# Fitting a nanobody to a coil containing protein

How does a nanobody hold on to a surface that is greasy in one stretch and acidic in the next? This site, on a target known as a coil containing protein, combines a short helix bearing aromatic and aliphatic side chains with nearby aspartates, glutamates and exposed backbone. A binder has to cover the nonpolar part while finding partners for the polar groups it takes out of water.

The target sequence: MKHVYKLGGERKTKDGTEYTIEAVDDNKFHLYLANGWVADIGDLNCIEAEYEVVAESGSDHEAELREQIKALGGKPAGRSSIETLEKQLKELQNGSDS

The starting nanobody: QVQLVESGGGVVQAGGSLRLSCAASGSAYRIFLWAWYRQAPGNVRRLVAAILASSTEGNYEDSVRGRFTISRDNAENTVSLQMNSLKPEDTAIYYCNVRAISRIPRRIYRSWGQGTQVTVSS

The predicted pose of the binder on its target:
Amino acid sequence: MKHVYKLGGERKTKDGTEYTIEAVDDNKFHLYLANGWVADIGDLNCIEAEYEVVAESGSDHEAELREQIKALGGKPAGRSSIETLEKQLKELQNGSDS
Amino acid sequence: QVQLVESGGGVVQAGGSLRLSCAASGSAYRIFLWAWYRQAPGNVRRLVAAILASSTEGNYEDSVRGRFTISRDNAENTVSLQMNSLKPEDTAIYYCNVRAISRIPRRIYRSWGQGTQVTVSS
């Protein structure tokens, strides 16, 4: 048996995050993870549905650039072109390495 | 964002086999879970199999257990689905799916491929 967690439900973490817990058989564990559950209760606040995309289009590329800029501490430009975002990212990567 | 490209679909006779592959690309992520879903005409997309990147054996929905094998290659950043003893009810568009994690900040993402058609004739 393994435990899996998802947002929503009657249980609360000490930080107030509401969640559901399930005990699942080992032969279903990966299926639950594929369906959006997490195996670590600490990851409940790491789930980012707004970055879930299909593989294609320029809008996928723009969203990825904005996320990478934010991950490096930058402020992605709002209505800027892909070229502008790529330049921002390159400058942040040069200054924030390893 | 992770980008996914499926391959290996096609038309096969009942009882036959196919091997699907999915290659992941992109930057600034680590895949921790690979999955295959399928969608038959007029139906919702349903999970078929999933495997953790840290595991050598996957999990399967009941209807495919024993016939399908999911495997992953972390070095090549790929997942495969070996489909044996195919039945007409396995006819569907098969989609690769991943859950990936970024590092700063720690975020868990999901991404989908465009799908590959599998048709099993009787």

Residues are numbered sequentially along each chain, not by an antibody scheme. All structures and outcomes here were computed, so each change in binding is a prediction that was never measured.

In the starting model, the nanobody's CDR2 loop and neighbouring framework lay against the target helix around His30, while CDR3 reached toward the target's Asp43 and Glu48. Each step was compared with the baseline, the best design up to that point.

1. Glutamate in place of Leu52 in CDR2 came with two CDR3 edits, phenylalanine in place of Ile104 and leucine in place of Ile108. Together they were predicted to destabilize the complex. The binder's Leu52 had rested against the target's Phe29, His30 and Leu33, an awkward setting for a charge, and Ile108 had lain against the target's Asp43 and Cys46. The variant had no reliable pose, so its new contacts were unknown and the baseline stayed.

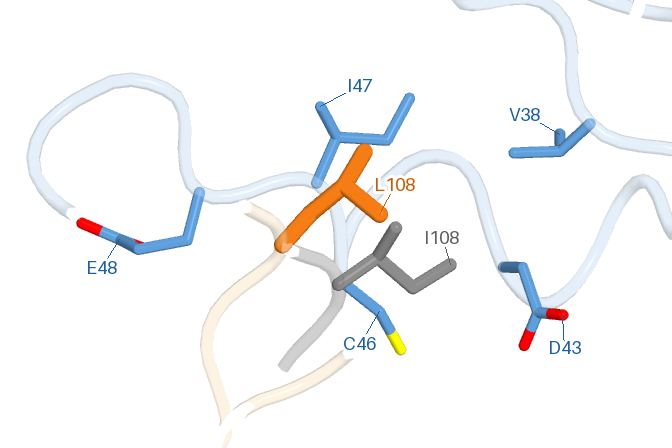
Leucine in place of Ile108, overlaid on the baseline pose, with the old side chain gray, the new one orange and target residues such as Asp43 and Cys46 blue. Throughout, dashed lines are the polar contacts of just the one model drawn; the description keeps to bonds found in a majority of the models.

2. Alanine in place of Gly58 in CDR2, with leucine in place of Ile108, gave a far poorer predicted binder. Gly58 had only grazed the target's His30, whereas Ile108 had formed backbone-to-backbone hydrogen bonds with the target's Cys46 and Glu48. Isoleucine favors an extended backbone more than leucine does, which may have mattered, but no trustworthy arrangement emerged to check this.

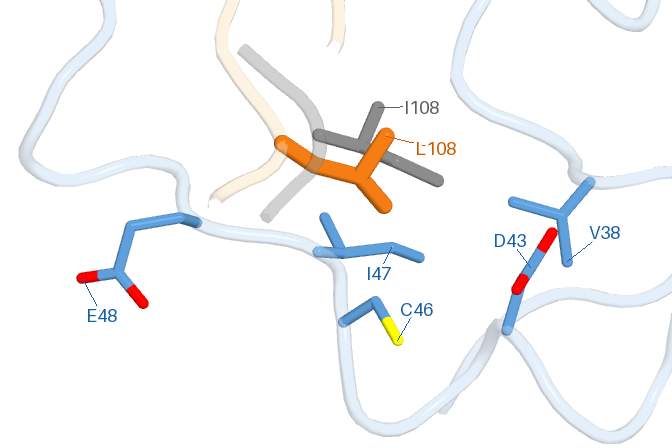
Leucine in place of Ile108, set on the baseline pose near the target's Asp43, Cys46 and Glu48.

3. With phenylalanine in place of Arg99 and serine in place of Arg110, both in CDR3, the modelled interaction got much weaker. Arg99 had hydrogen-bonded to the target backbone at Leu33, Gly36 and Trp37, and Arg110 at Ala34. Arginine suits the free carbonyls at the end of a helix, while phenylalanine's side chain donates no hydrogen bonds and serine's is short. That explanation remained an inference, since the variant could not be placed with confidence.

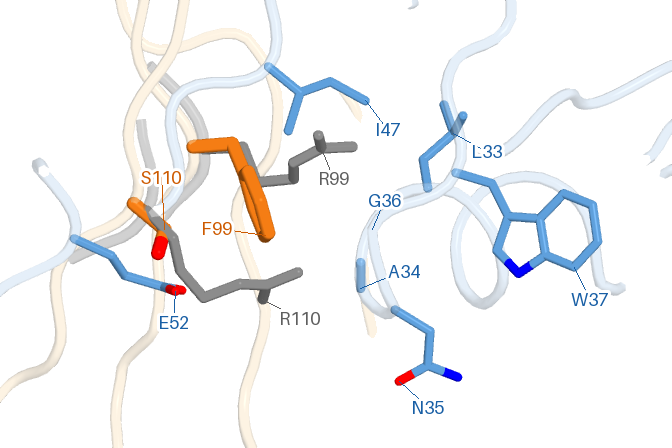
Phenylalanine in place of Arg99 and serine in place of Arg110, overlaid on the baseline pose by the target's Leu33, Ala34, Gly36 and Trp37.

4. Asparagine in place of Ser27 in CDR1, plus tryptophan in place of Pro105 and tyrosine in place of Arg106 in CDR3, was predicted to be very harmful. Of the original residues, only Arg106 had steady contacts, forming a salt bridge to the target's Asp43 and leaning on Cys46. Tyrosine cannot supply that charge, and losing proline may also have reshaped the loop. The pose was too uncertain to say more.

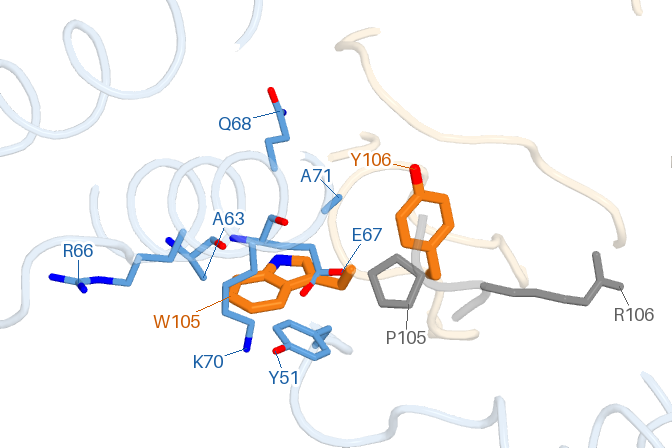
Tyrosine in place of Arg106 and tryptophan in place of Pro105, laid on the baseline pose near the target's Tyr51, Glu67 and Ala71.

5. Asparagine in place of Gly26 in CDR1 accompanied serine in place of Arg106 and lysine in place of Arg107. The result was a poorer predicted binder. Gly26 had no lasting contact, and lysine kept the charge of Arg107, which had lain against the target's Glu48. Serine, however, removed the positive partner of the target's Asp43, a plausible cost that the unresolved pose could not confirm.

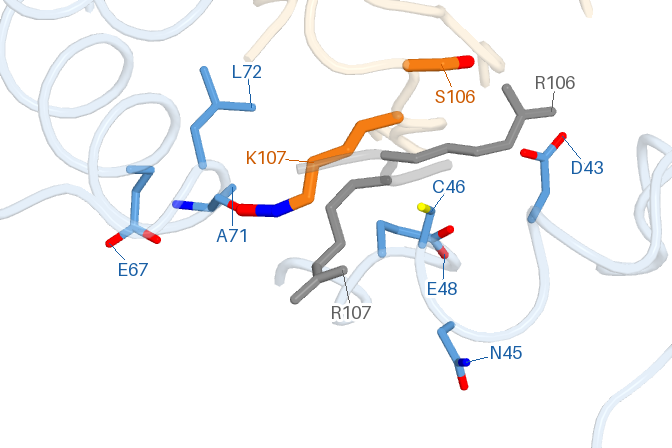
Lysine in place of Arg107 and serine in place of Arg106, with the target's Asp43, Cys46 and Glu48.

6. Two CDR2 edits, isoleucine in place of Ser55 and serine in place of Asn59, were predicted to destabilize the complex severely. Ser55 had merely brushed the target's His30. Asn59 had nestled among the target's Asn27, Lys28, His30 and Leu31, hydrogen-bonding to the backbone of Asp26, Phe29 and His30. Serine probably could not reproduce the amide's network, though no dependable model was obtained.

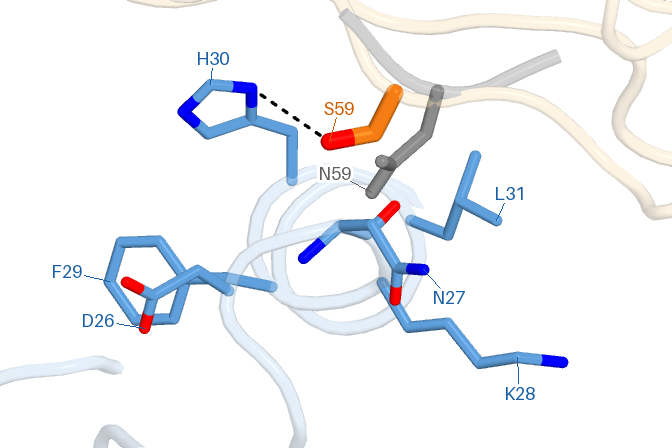
Serine in place of Asn59, beside the target stretch from Asp26 to Leu31.

7. The modelled interaction got weaker with methionine in place of Leu52 and leucine in place of Ile108. Both edits preserved hydrophobic character, the first facing the target's Phe29 and Leu33, the second its Cys46. With no settled pose, contacts could not explain the loss. Leucine at binder position 108 had now appeared in three weaker variants, always with other edits.

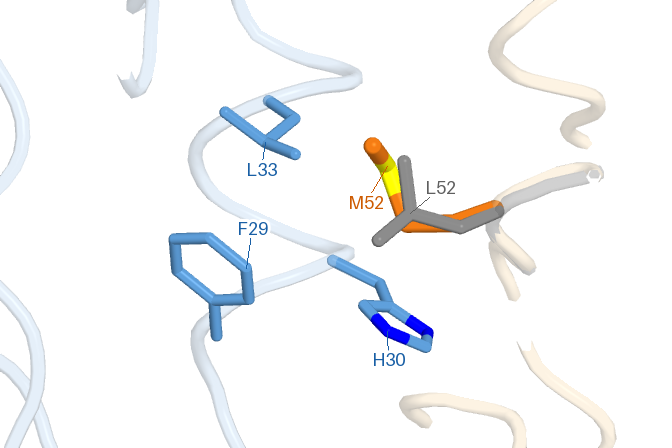
Methionine in place of Leu52, overlaid on the baseline pose by the target's Phe29, His30 and Leu33.

8. Tryptophan in place of Asn59, paired with leucine in place of Ile104, was predicted to be harmful. Ile104 had no consistent target contact, so suspicion fell on the other edit. A bulky indole seemed ill suited to the spot where a small amide had bonded to the target backbone, although the variant's placement was doubtful.

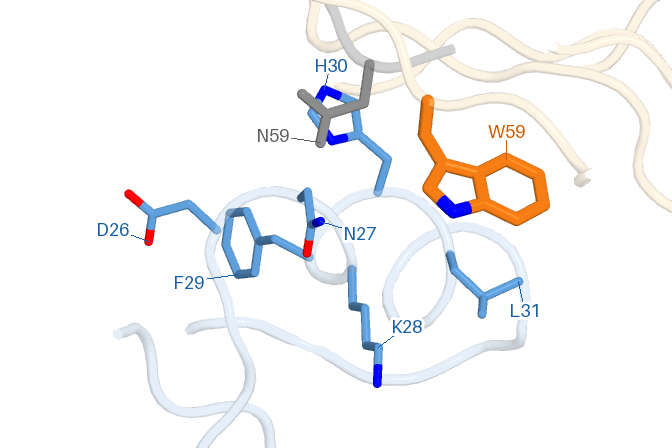
Tryptophan in place of Asn59, with the target's Asp26 through Leu31.

9. Proline in place of Leu52 and lysine in place of Arg110 made a much poorer predicted binder. Proline could have distorted CDR2 and shortened its reach toward the target's Phe29 and Leu33. Lysine kept the charge but lacked the guanidinium group of the arginine that had bonded to the target's Ala34 backbone. No credible pose was available to separate these possibilities.

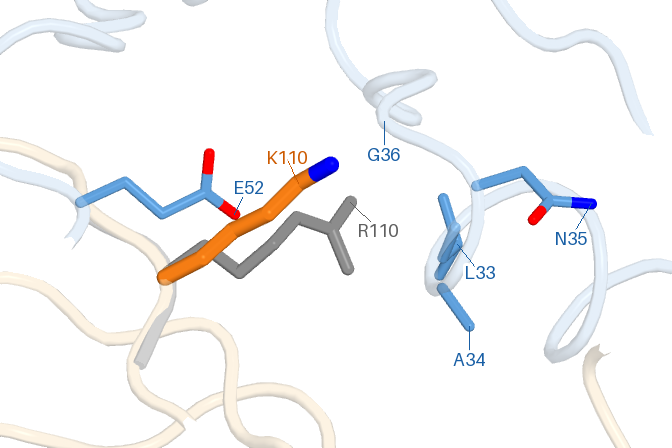
Lysine in place of Arg110, set on the baseline pose near the target's Ala34 and Glu52.

10. Alanine in place of Gly58, this time with phenylalanine in place of Ile104, was predicted to be strongly destabilizing. Neither original residue had much contact to lose, and the new pose was unreliable. Both variants with alanine at binder position 58 had lost heavily, hinting that CDR2 needed glycine's backbone freedom or small size next to Asn59.

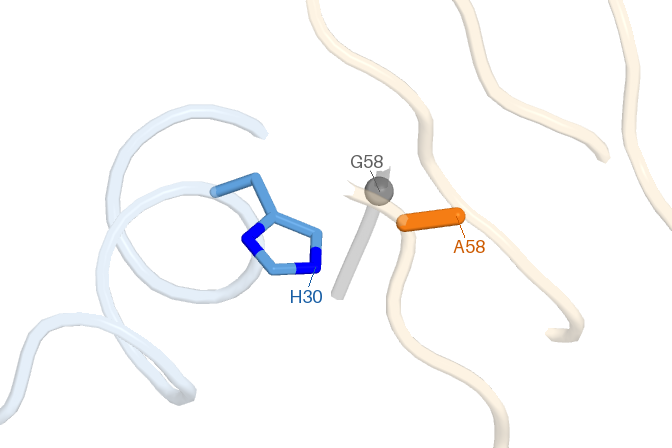
Alanine in place of Gly58, shown with the target's His30.

11. Tyrosine in place of Ser55 and tyrosine in place of Ile104 were together predicted to stabilize the complex. Tyr55 lay against the target's His30, which serine had hardly reached, and Tyr104 found the target's Gly73. As the pose shifted, the binder's Leu52 gained a backbone hydrogen bond to His30. The binder's Ile108 gained one to the target's Ala49 but left Asp43, against which Arg106 now rested. The rings probably added useful contact surface, though neither could be credited alone. Both entered the baseline.

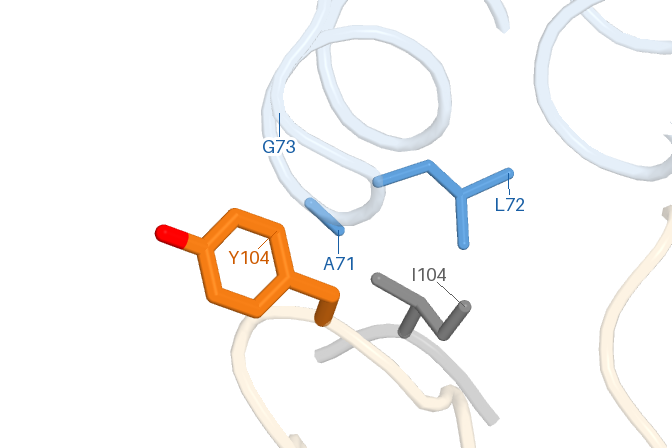
Tyrosine in place of Ile104, near the target's Ala71, Leu72 and Gly73.

12. Leucine in place of Tyr29 in CDR1 was predicted to be helpful. Tyrosine had skimmed the target's Ala71 and leucine made no steady contact, so the site itself offered no explanation. The pose moved again: the binder's Ile108 returned to the target's Asp43 and formed backbone hydrogen bonds with Cys46 and Glu48. Meanwhile, Ile108 and Tyr109 let go of the target's Ala49, and Arg106 stopped resting on Asp43. The benefit may have come from this reseating of CDR3. The edit was carried forward.

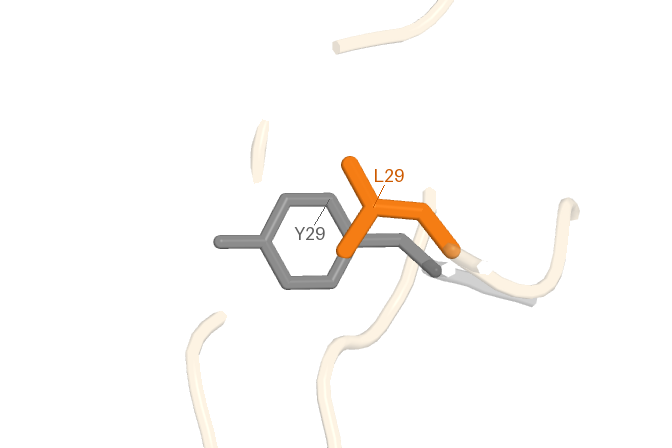
Leucine in place of Tyr29, with the old binder laid onto the new pose and no target residue close enough to draw.

13. With valine in place of Leu52 as the only edit, the modelled interaction got far weaker. Valine still touched the target's Phe29 and His30 and kept the backbone hydrogen bond, but no longer reached the target's Leu33. In the shifted pose, the binder's Asn59 lost its bonds to the target's Asp26 and Phe29 and its contact with Lys28. A shorter side chain apparently unsettled the neighbouring polar network too. Leucine stayed.

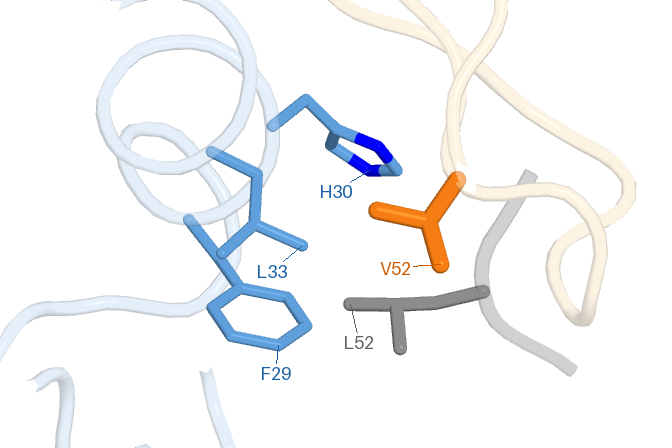
Valine in place of Leu52, facing the target's Phe29, His30 and Leu33.

14. Arginine in place of Tyr55, combined with glycine in place of Arg110, was predicted to do major harm. The first edit took the ring away from the target's His30. The second deleted a side chain that, in this baseline, bonded to the target's Ala34 backbone and formed a salt bridge with Glu50. Either could have mattered, and the variant found no convincing position.

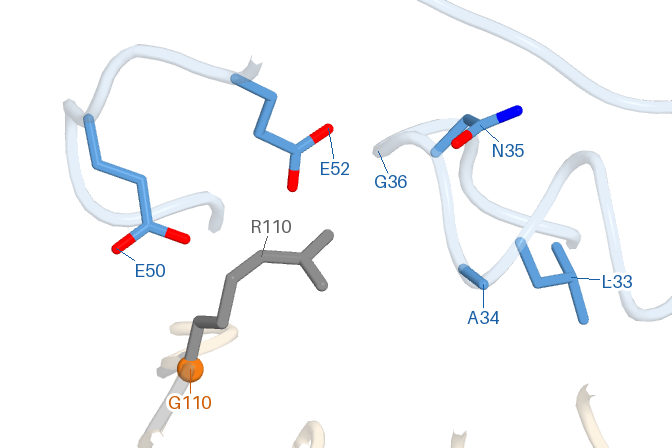
Glycine in place of Arg110, overlaid on the baseline pose near the target's Ala34, Glu50 and Glu52.

15. Tyrosine in place of Leu29, methionine in place of Leu52 and arginine in place of Tyr109 yielded a better predicted binder. Arg109 kept tyrosine's contact with the target's Glu48 and added a salt bridge. Met52 spanned the target's Phe29, His30 and Leu33, though without the backbone hydrogen bond, and the restored Tyr29 had no steady partner. The pose shifted so that the binder's Arg99 bonded to the target's Gly36 backbone, while Ala50 left the target's Leu31 and Arg110 left Glu50. The new charge pair was a plausible source of the gain but was never isolated. All three edits joined the baseline.

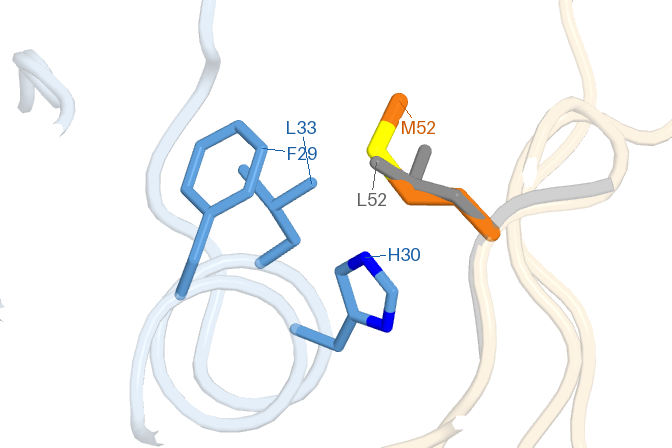
Methionine in place of Leu52, with the target's Phe29, His30 and Leu33.

16. Asparagine in place of Met52, valine in place of Asn59 and tyrosine in place of Ile108 were predicted to destabilize the complex greatly. These put a polar group at the target's Phe29 and Leu33, a nonpolar one where the amide had bonded to target backbone, and a large ring by the target's Cys46. Each looked like a mismatch, but the pose was too doubtful to tell.

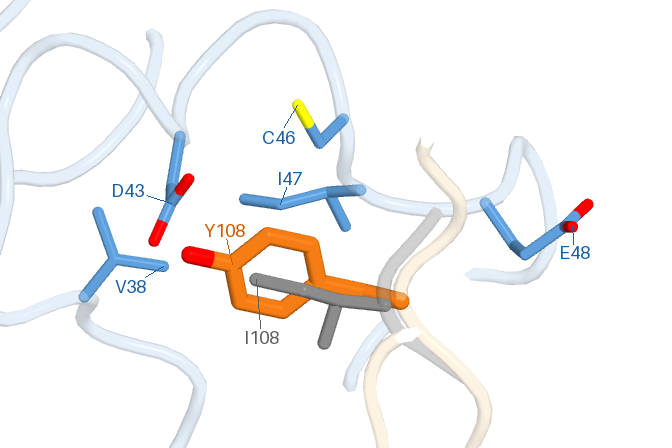
Tyrosine in place of Ile108, laid on the baseline pose by the target's Val38, Asp43 and Cys46.

17. Threonine in place of Ile51 in CDR2 and arginine in place of Ile108 gave a much poorer predicted binder. Ile51 had only a glancing contact with the target's His30 and may have served mainly to support the loop. Despite the target's nearby Asp43 and Glu48, arginine may have fitted poorly where the compact isoleucine had sat. No reliable pose emerged, and the baseline stood.

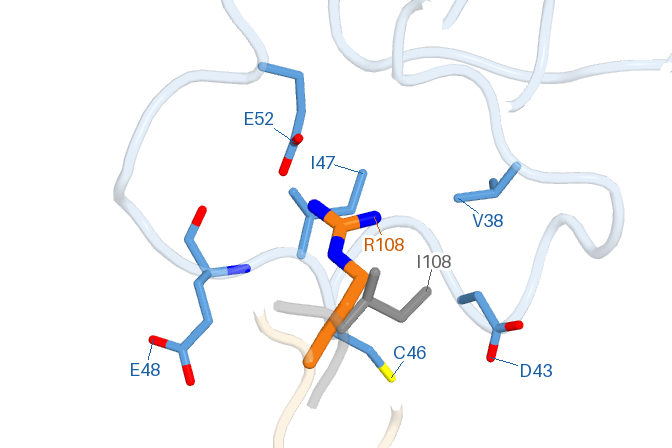
Arginine in place of Ile108, overlaid on the baseline pose near the target's Asp43, Cys46 and Glu48.

The best design came from step 15 and was a far better predicted binder than the start, with a moderately confident interface. It differed from the start by Met52, Tyr55, Tyr104 and Arg109, although Tyr104 had no steady target contact in the final model.

The final sequence: QVQLVESGGGVVQAGGSLRLSCAASGSAYRIFLWAWYRQAPGNVRRLVAAIMASYTEGNYEDSVRGRFTISRDNAENTVSLQMNSLKPEDTAIYYCNVRAISRYPRRIRRSWGQGTQVTVSS

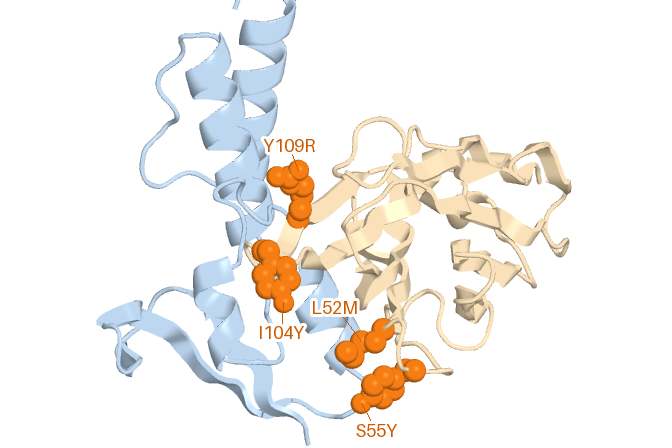
The final complex, with the target pale blue, the binder pale orange and the side chains that differ from the start as orange spheres.

Along the target helix, the predictions favor nonpolar cover from the binder's Leu33, Leu47 and Ala50, with leucine or methionine at binder position 52, long enough to span the target's Phe29 and Leu33. They also favor a tyrosine ring at position 55 against the target's His30. Exposed target backbone calls for well-placed hydrogen-bonding side chains, supplied by the binder's Asn59, Tyr37, Arg99 and Arg110.

On the acidic side, the predictions favor binder arginines: Arg106 for the target's Asp43, Arg107 and Arg109 for Glu48, and Arg110 for Glu52. Among them, isoleucine is favored at binder position 108, where it lay against the target's Cys46 and paired backbone to backbone.

The clearest thing to avoid is shortening binder position 52 to valine, the only loss traced to a single edit. The predictions also argue against charged or polar residues or proline there, against replacing the binder's Gly58, Asn59 or Ile108, and against removing its backbone-binding or salt-bridging arginines. Those warnings are less certain, because they rest on combined edits with unreliable poses.